Engineer: The target is a DUF6957 domain-containing protein from Pseudomonas: MSDAINTVTGLLTHAGTPSEGFTGSMEDAVATVHGGQKPFCIVAEWRIIEVDVDEAFRQFLAQDGLSPQIVYASNVLFHSLNKRQRGDWVRTTFMKSFTHGLLFESVNTLYVLMGHGTQVRGTGEAVLSIGR

The starting antibody Fv is: VH: EVQLQESGPSLVKPSQTLSLTCSVTGDAVDSFPWSWIRKFPGNKLEYMGYIHDIGRARYHPSLKSRISITRDTSKNQYYLQLNSVTTEDTATYYCASSGTGVWGAGTTVTVSS VL: DIVLTQSPATLSVTPGDSVSLSCRASQSVSKYLHWYQQKSHESPRLLIKYATTLASGIPSRFSGSGSGTDFTLSINSVETEDFGMYFCQQGYSFPLTFGGGTKLEIK

Folding the sequences together gives this model.
Amino acid sequence: MSDAINTVTGLLTHAGTPSEGFTGSMEDAVATVHGGQKPFCIVAEWRIIEVDVDEAFRQFLAQDGLSPQIVYASNVLFHSLNKRQRGDWVRTTFMKSFTHGLLFESVNTLYVLMGHGTQVRGTGEAVLSIGR
Amino acid sequence: EVQLQESGPSLVKPSQTLSLTCSVTGDAVDSFPWSWIRKFPGNKLEYMGYIHDIGRARYHPSLKSRISITRDTSKNQYYLQLNSVTTEDTATYYCASSGTGVWGAGTTVTVSS
Amino acid sequence: DIVLTQSPATLSVTPGDSVSLSCRASQSVSKYLHWYQQKSHESPRLLIKYATTLASGIPSRFSGSGSGTDFTLSINSVETEDFGMYFCQQGYSFPLTFGGGTKLEIK
Repeated sequence: MSDAINTVTGLLTHAGTPSEGFTGSMEDAVATVHGGQKPFCIVAEWRIIEVDVDEAFRQFLAQDGLSPQIVYASNVLFHSLNKRQRGDWVRTTFMKSFTHGLLFESVNTLYVLMGHGTQVRGTGEAVLSIGR
Repeated sequence: EVQLQESGPSLVKPSQTLSLTCSVTGDAVDSFPWSWIRKFPGNKLEYMGYIHDIGRARYHPSLKSRISITRDTSKNQYYLQLNSVTTEDTATYYCASSGTGVWGAGTTVTVSS
Repeated sequence: DIVLTQSPATLSVTPGDSVSLSCRASQSVSKYLHWYQQKSHESPRLLIKYATTLASGIPSRFSGSGSGTDFTLSINSVETEDFGMYFCQQGYSFPLTFGGGTKLEIK
């Protein structure tokens, strides 16, 4: 029950809780999601951010099948529609599903979380400041 | 930092539609829920509704028949439309971010003949 | 709709006094109760979020307590810039609602 991190610097640099993602090769990751109907993005150096929100908003998200988590990753490795270049950063929209601790699904994109990452808790204001 | 700025008419005639724009800087309008809140004469605040990242909106039940909140991601703006206004809709209208507690400066709208 | 009742409606104090403002909810809102300050001709300013957490940039003389239905905003040693309106707002259940406000004024 720790307080949510309220600065972008803290959000991106706090040690966080360790979290393991996909440990196979890039080729294995692509094979896992290739042929699906949804675009995919393979990322490294990622954090899962639990976003502090009001209960009314959490329930509003839940009505659309969403929950108040996002991913920040500082190293995109591949995007199936070429909307990101290798080495780009990304901040996702809210989570639709999270499968086996390694497949993070947003409304429009499936993210494969490569290697080790972290989990942290952040305020809405800190999350909105990422990349600005 | 996120900044919010309301724009629109300061005077609207009864029975017309009130249309306001909120311009968002410092984040994408499709990332977090964005709200419209109004303050009546006499310091009463009413949360009118909000729109979240998939473009779906939720409205105060008393306004549901005449309110619309929409967005334009290419302009990074979201909008309030309130139909069939009366003098009781005279208020200062604020856009705000539910996730940060950030509010615009507000715009006063008078509904009068 | 969850009704938030703030008391007192007006609180007259001398700078340096310590004060407490009450917000009571018609049903439990858990920790999802926020406090705002609004001075004349300004937009509301978030002071306390989730009942007890001080918002960024807010002086430590402000504090919040409570959960469920009974909430208190405390100001330790009121300063002249603290005069104005104070509103509570619940984020537990839609429609989101505000209290009627407490006016903090100079005695």

Analyst: All structures and binding effects here are computed rather than measured, and may be mistaken.

Engineer: Numbering each chain sequentially, heavy-chain S31 grazes target F94, while heavy-chain F32 packs against target V51, F94, G124, V127 and L128. How do S31D and F32D alter the interaction?

Analyst: It is predicted to weaken greatly, and no reliable complex emerges. Negative charges probably suit this hydrophobic patch poorly. The starting design remains the parent sequence.

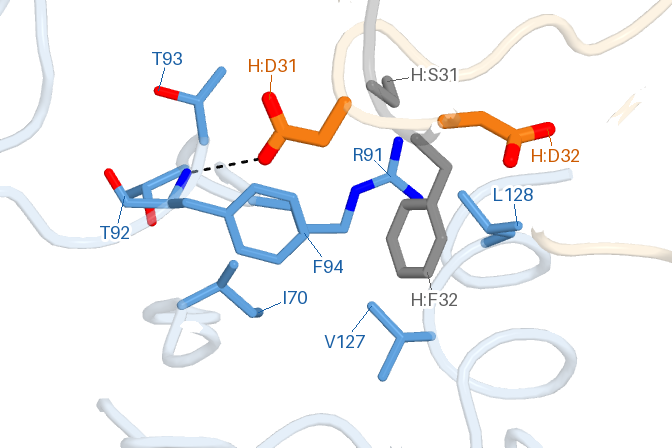
Heavy-chain S31D and F32D near target F94, V127 and L128, with old side chains gray, new ones orange and target residues blue. These views use one predicted model apiece and draw its polar contacts as dashes; only those that persist from model to model count as bonds in the text.

Engineer: In CDR-H2, heavy-chain D53 brushes target T93, and heavy-chain R58 rests on target F60. How would a design with D53T and R58S fare?

Analyst: Likely worse than the parent sequence. T53 skims target L66 and S58 still meets F60, but heavy-chain F32, H52 and R56 lose packing on target V51, F57 and D64, respectively. The binder may sit less snugly.

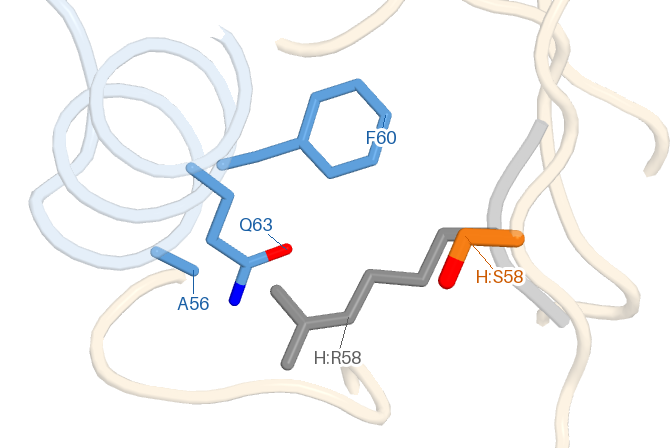
Heavy-chain R58S beside target A56, F60 and Q63.

Engineer: Heavy-chain Y50 contacts target F60, and heavy-chain I54 contacts target D64 and V107. Do Y50F and I54W disrupt association?

Analyst: No, predicted association is about the same, so the parent sequence stays. F50 touches target F57 and F60, and W54 covers target L66, T93 and V107. Heavy-chain H52 loses F57, so gains and losses may cancel.

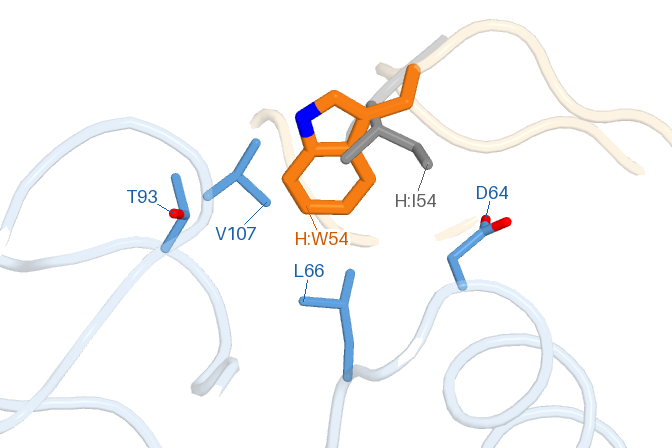
Heavy-chain I54W among target D64, L66, T93 and V107.

Engineer: Heavy-chain G26 has no steady contact, and light-chain S93 grazes target A56. Does binding improve with G26D and S93Y?

Analyst: No, predicted binding is on a par, and neither is kept. D26 packs on target R132 with a backbone hydrogen bond, heavy-chain Y50 gains target F57, and Y93 still only grazes A56. These additions bring no evident benefit.

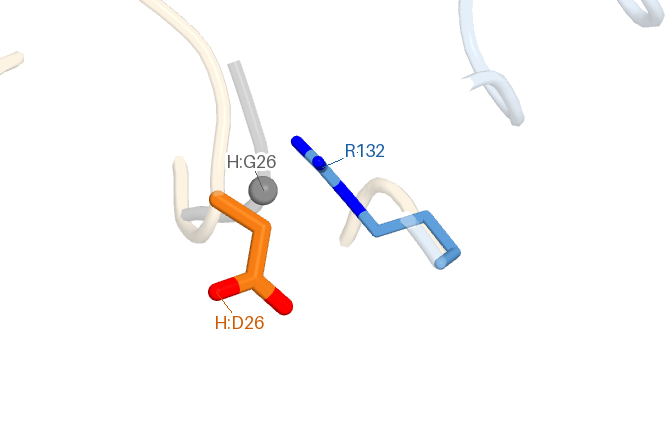
Heavy-chain G26D by target R132, with the old binder overlaid on the new pose.

Engineer: Heavy-chain T100, in CDR-H3, lies against target G124, E125 and L128, and light-chain Y32, in CDR-L1, against target D54 and E55. Should we expect improvement from T100F and Y32A?

Analyst: No, expect a steep decline, with no dependable pose. Phenylalanine may crowd the target helix, while alanine gives up the ring's packing.

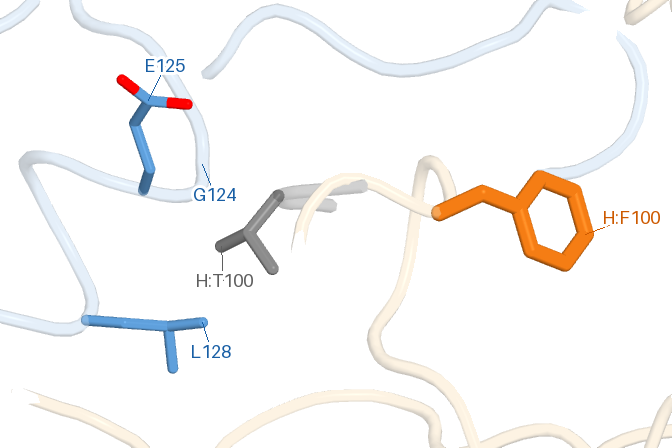
Heavy-chain T100F overlaid on the parent pose near target G124, E125 and L128.

Engineer: Next to light-chain Y32, the backbone of light-chain G91 hydrogen-bonds to the backbone of target E55 and A56. Are Y32W and G91S harmful or helpful?

Analyst: Very harmful, by prediction, leaving the placement uncertain. Such a close backbone approach may leave little room for added bulk at either position.

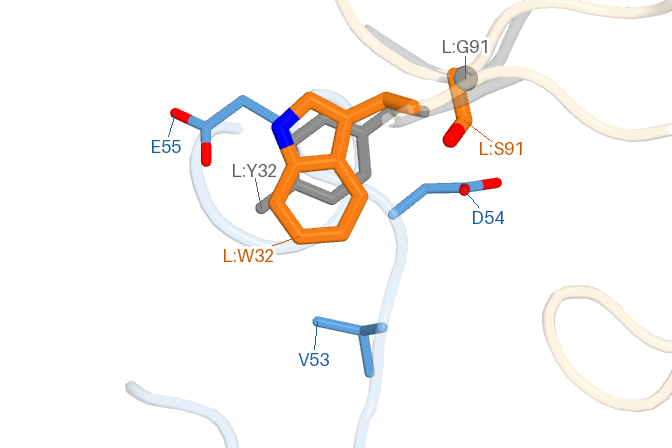
Light-chain Y32W and G91S overlaid on the parent pose near target V53, D54 and E55.

Engineer: Light-chain Y50, in CDR-L2, packs on target D52 and V53 and hydrogen-bonds to the V53 backbone. Light-chain L96 brushes target A56. What do Y50A and L96F do to the interaction?

Analyst: The modelled interaction is much diminished, without a trustworthy pose. Alanine can supply neither the ring nor its hydrogen bond, although F96 could also contribute.

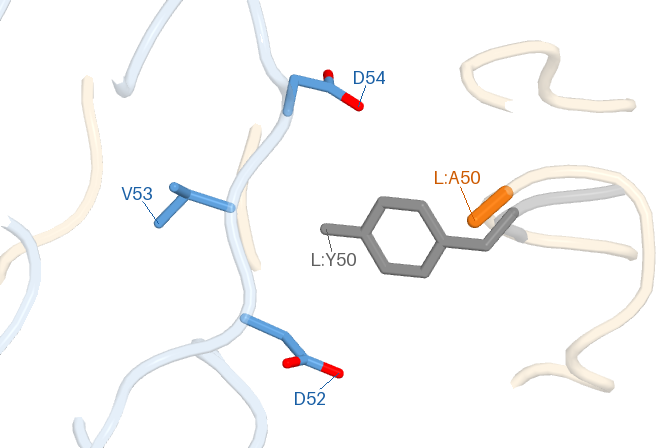
Light-chain Y50A overlaid on the parent pose near target D52, V53 and D54.

Engineer: Heavy-chain G26 lacks stable contacts, and heavy-chain A57 only skims target F60. How would G26L with A57F compare?

Analyst: Likely far worse, with no credible complex. The old contacts are too slight to explain this; altered loop shape is one possibility.

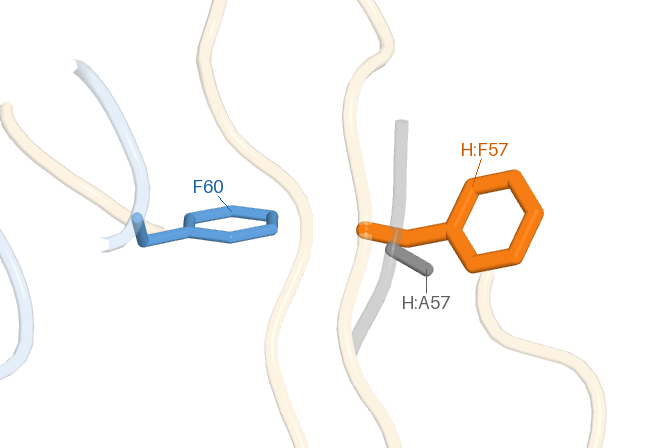
Heavy-chain A57F overlaid on the parent pose near target F60.

Engineer: Return to heavy-chain T100, against the target helix at E125, and light-chain Y32, against target D54 and E55. Do T100Y and Y32N disrupt association?

Analyst: Yes, severely in the prediction, and the pose is unresolved. This again pairs a ring at 100 with a smaller residue at 32, so crowding and lost packing cannot be separated.

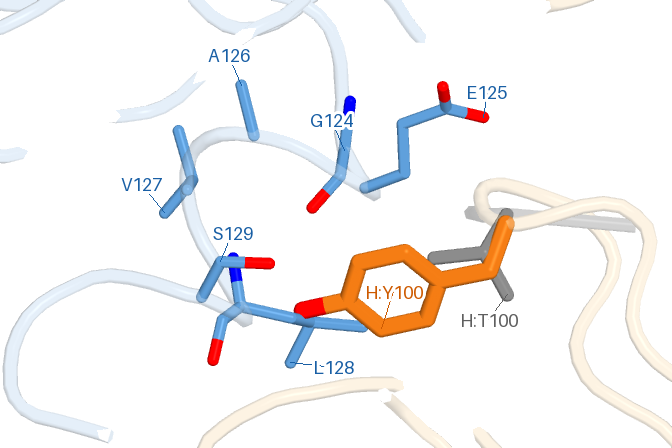
Heavy-chain T100Y overlaid on the parent pose near target G124 through S129.

Engineer: Suppose heavy-chain T100Y instead accompanies heavy-chain Y50R, replacing a ring that touches target F60. Is binding improved?

Analyst: No, computed binding falls sharply, with no convincing pose. Every design with an aromatic at 100 fares badly, suggesting limited space, but arginine also brings charge to a hydrophobic face.

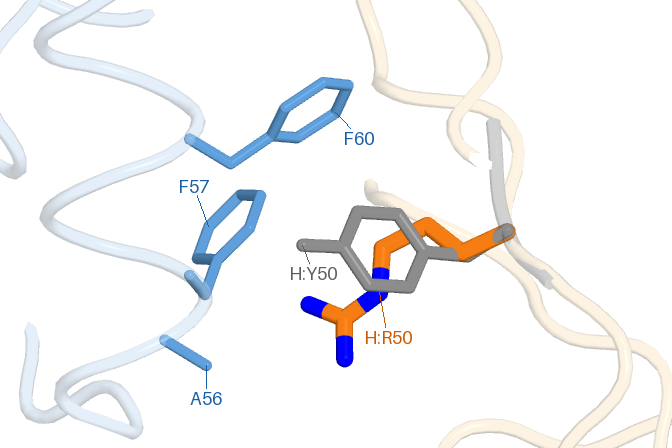
Heavy-chain Y50R overlaid on the parent pose near target A56, F57 and F60.

Engineer: Light-chain Y32 and Y50 together cover target D52 through E55. Should Y32V with Y50R improve things?

Analyst: No, expect a decline. V32 retains target D54 but loses E55. R50 keeps the hydrogen bond to the target V53 backbone and forms a salt bridge with D52, yet approaches the positive R121. Repulsion and lost packing may outweigh the bridge.

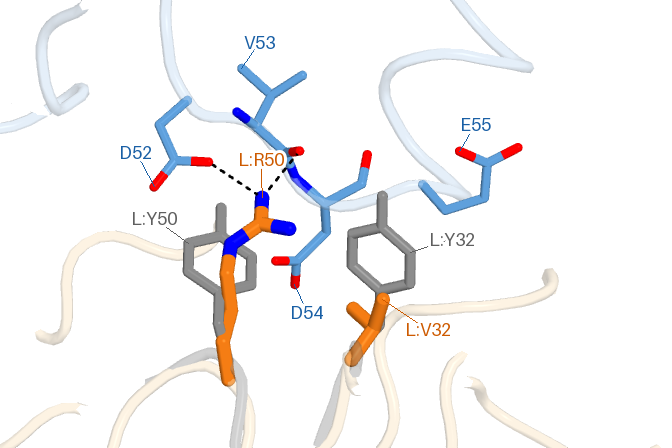
Light-chain Y32V and Y50R beside target D52 through E55.

Engineer: Light-chain K31 has no steady contact, while its neighbor Y32 rests on target D54 and E55. Are K31S and Y32H harmful or helpful?

Analyst: Predicted to be harmful. S31 remains unengaged, and H32 keeps the packing and hydrogen-bonds to the target E55 backbone. Heavy-chain F32 loses target V127, but the local contacts do not explain the decline.

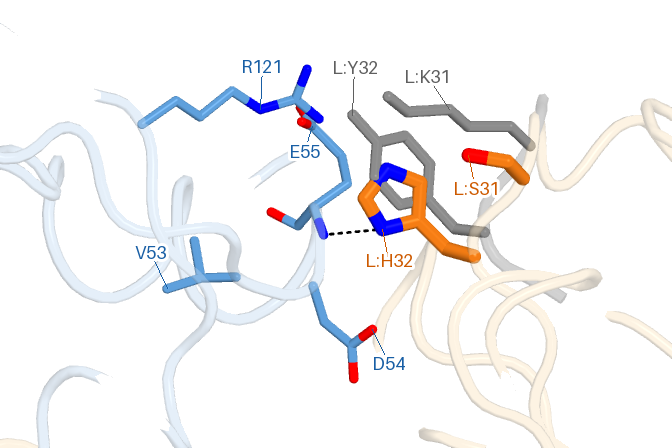
Light-chain K31S and Y32H near target V53, D54, E55 and R121.

Engineer: Heavy-chain R56 packs on target F60 and D64, forming a salt bridge with D64. Light-chain Y50 hydrogen-bonds to the target V53 backbone. How do heavy-chain R56Y and light-chain Y50I change the interaction?

Analyst: It is predicted to be far weaker, with no reliable arrangement. Tyrosine lacks the charge and isoleucine the hydrogen-bonding group, so polar anchors probably disappear from both chains.

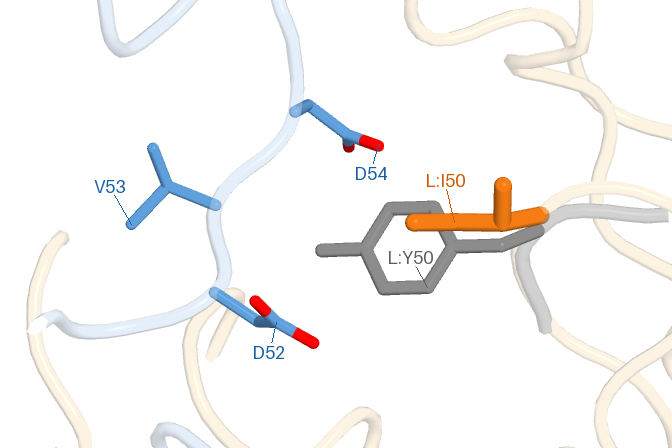
Light-chain Y50I overlaid on the parent pose near target D52, V53 and D54.

Engineer: Heavy-chain G26 is unengaged, and heavy-chain R58 touches target F60. How would G26P with R58Q fare?

Analyst: Likely better, and this becomes the parent sequence. P26 packs on target R132 and Q58 retains F60, although heavy-chain T100 loses target L128. Aspartate also reached R132 without a gain, so contact alone explains little. Proline may stiffen the loop, but its effect is not separable from glutamine's.

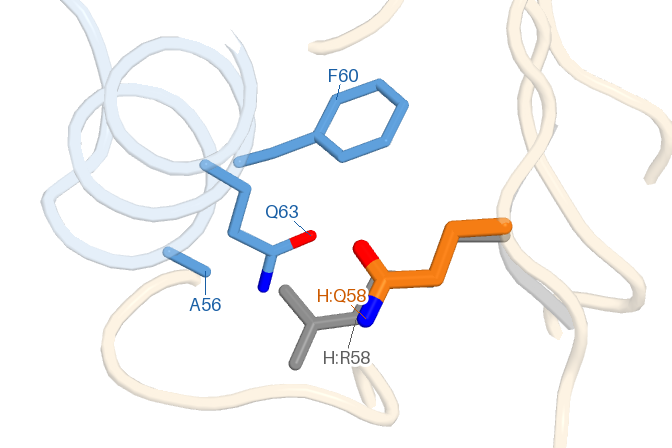
Heavy-chain R58Q beside target A56, F60 and Q63.

Engineer: In this parent sequence, heavy-chain S31 hydrogen-bonds to target R91, and heavy-chain P33 touches target F57. Do S31L and P33F disrupt association?

Analyst: No, predicted association is promoted, and both carry forward. L31 packs on target R91, T93, F94 and L128, and F33 on target V53, F57, L61 and F94. Light-chain Y50 gains target D54, and light-chain F94 gains target F57. Fuller hydrophobic coverage plausibly outweighs the lost hydrogen bond.

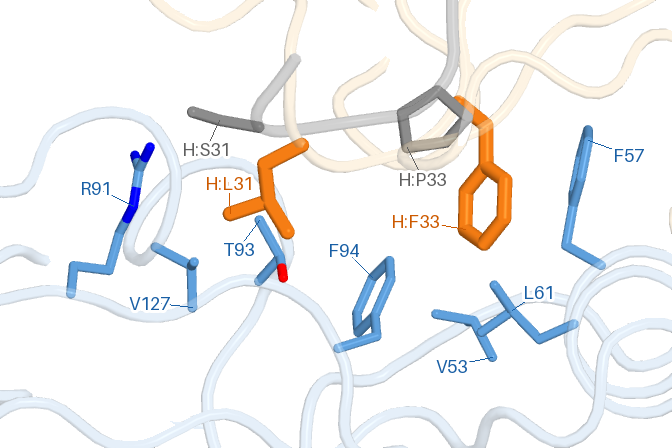
Heavy-chain S31L and P33F among target V53, F57, L61, R91, T93 and F94.

Engineer: Heavy-chain A57 grazes target F60. Light-chain Y92 packs on target E55 and makes a backbone hydrogen bond with target A56. Does binding improve with A57F and Y92W?

Analyst: No, predicted binding drops steeply, with no dependable pose, so both are discarded. A57F appears in another poor design, which casts suspicion on it, though tryptophan could also disturb the backbone pairing.

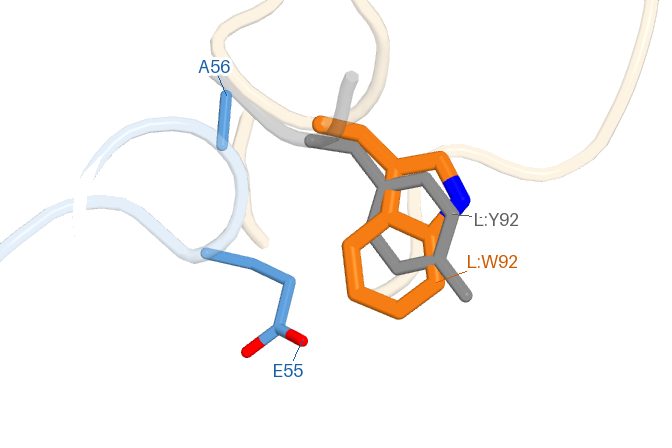
Light-chain Y92W overlaid on the parent pose near target E55 and A56.

Engineer: Heavy-chain V29 has no stable contact. Heavy-chain H52 packs on target F60, L61 and D64 and hydrogen-bonds to D64. Should we expect improvement from V29L and H52S?

Analyst: Yes, improvement is expected, and both are kept. L29 stays unengaged and S52 touches only target F60, but heavy-chain R56 gains hydrogen bonds to target Q63 and the F60 backbone. Serine may give that arginine room to settle. There are apparent costs: heavy-chain L31 loses target L128, heavy-chain F33 loses target V53 and F94, and light-chain K31 nears the like-charged target R121.

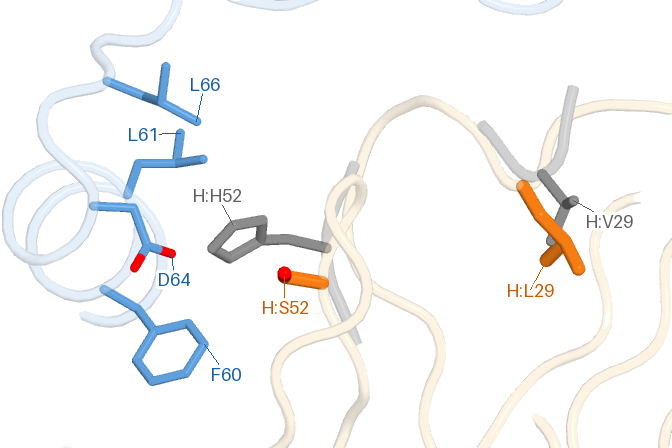
Heavy-chain V29L and H52S, with target F60, L61, D64 and L66.

Engineer: Which design is best overall?

Analyst: That last one, predicted to be far better than the start, with a confident interface. It carries heavy-chain G26P, V29L, S31L, P33F, H52S and R58Q, with the light chain unchanged: VH: EVQLQESGPSLVKPSQTLSLTCSVTPDALDLFFWSWIRKFPGNKLEYMGYISDIGRAQYHPSLKSRISITRDTSKNQYYLQLNSVTTEDTATYYCASSGTGVWGAGTTVTVSS VL: DIVLTQSPATLSVTPGDSVSLSCRASQSVSKYLHWYQQKSHESPRLLIKYATTLASGIPSRFSGSGSGTDFTLSINSVETEDFGMYFCQQGYSFPLTFGGGTKLEIK

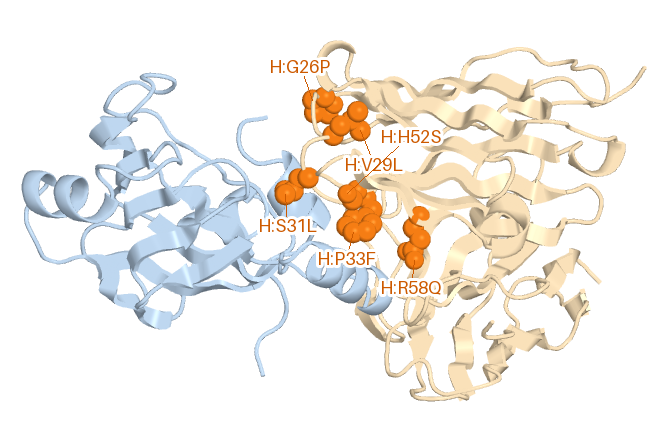
The final complex, with the target pale blue, the binder pale orange and substituted side chains as orange spheres.

Engineer: What does this target want from a binder?

Analyst: The predictions favor hydrophobic side chains at heavy-chain 31 to 33: leucine against target T93 and F94, phenylalanine in the patch around V51, V127 and L128, and another phenylalanine against F57, F60 and L61. They favor heavy-chain R56 at target D64, with a small residue at 52 and a ring at 50, and proline at 26 paired with glutamine at 58. Along target D52 to A56, they favor keeping light-chain Y32 and Y50, the hydrogen bond from H34, and the backbone pairing of G91 and Y92.

They disfavor acids at heavy-chain 31 and 32, aromatics at heavy-chain 57 and 100, and replacing those light-chain tyrosines. Since substitutions always come in pairs, each single-position preference remains an inference.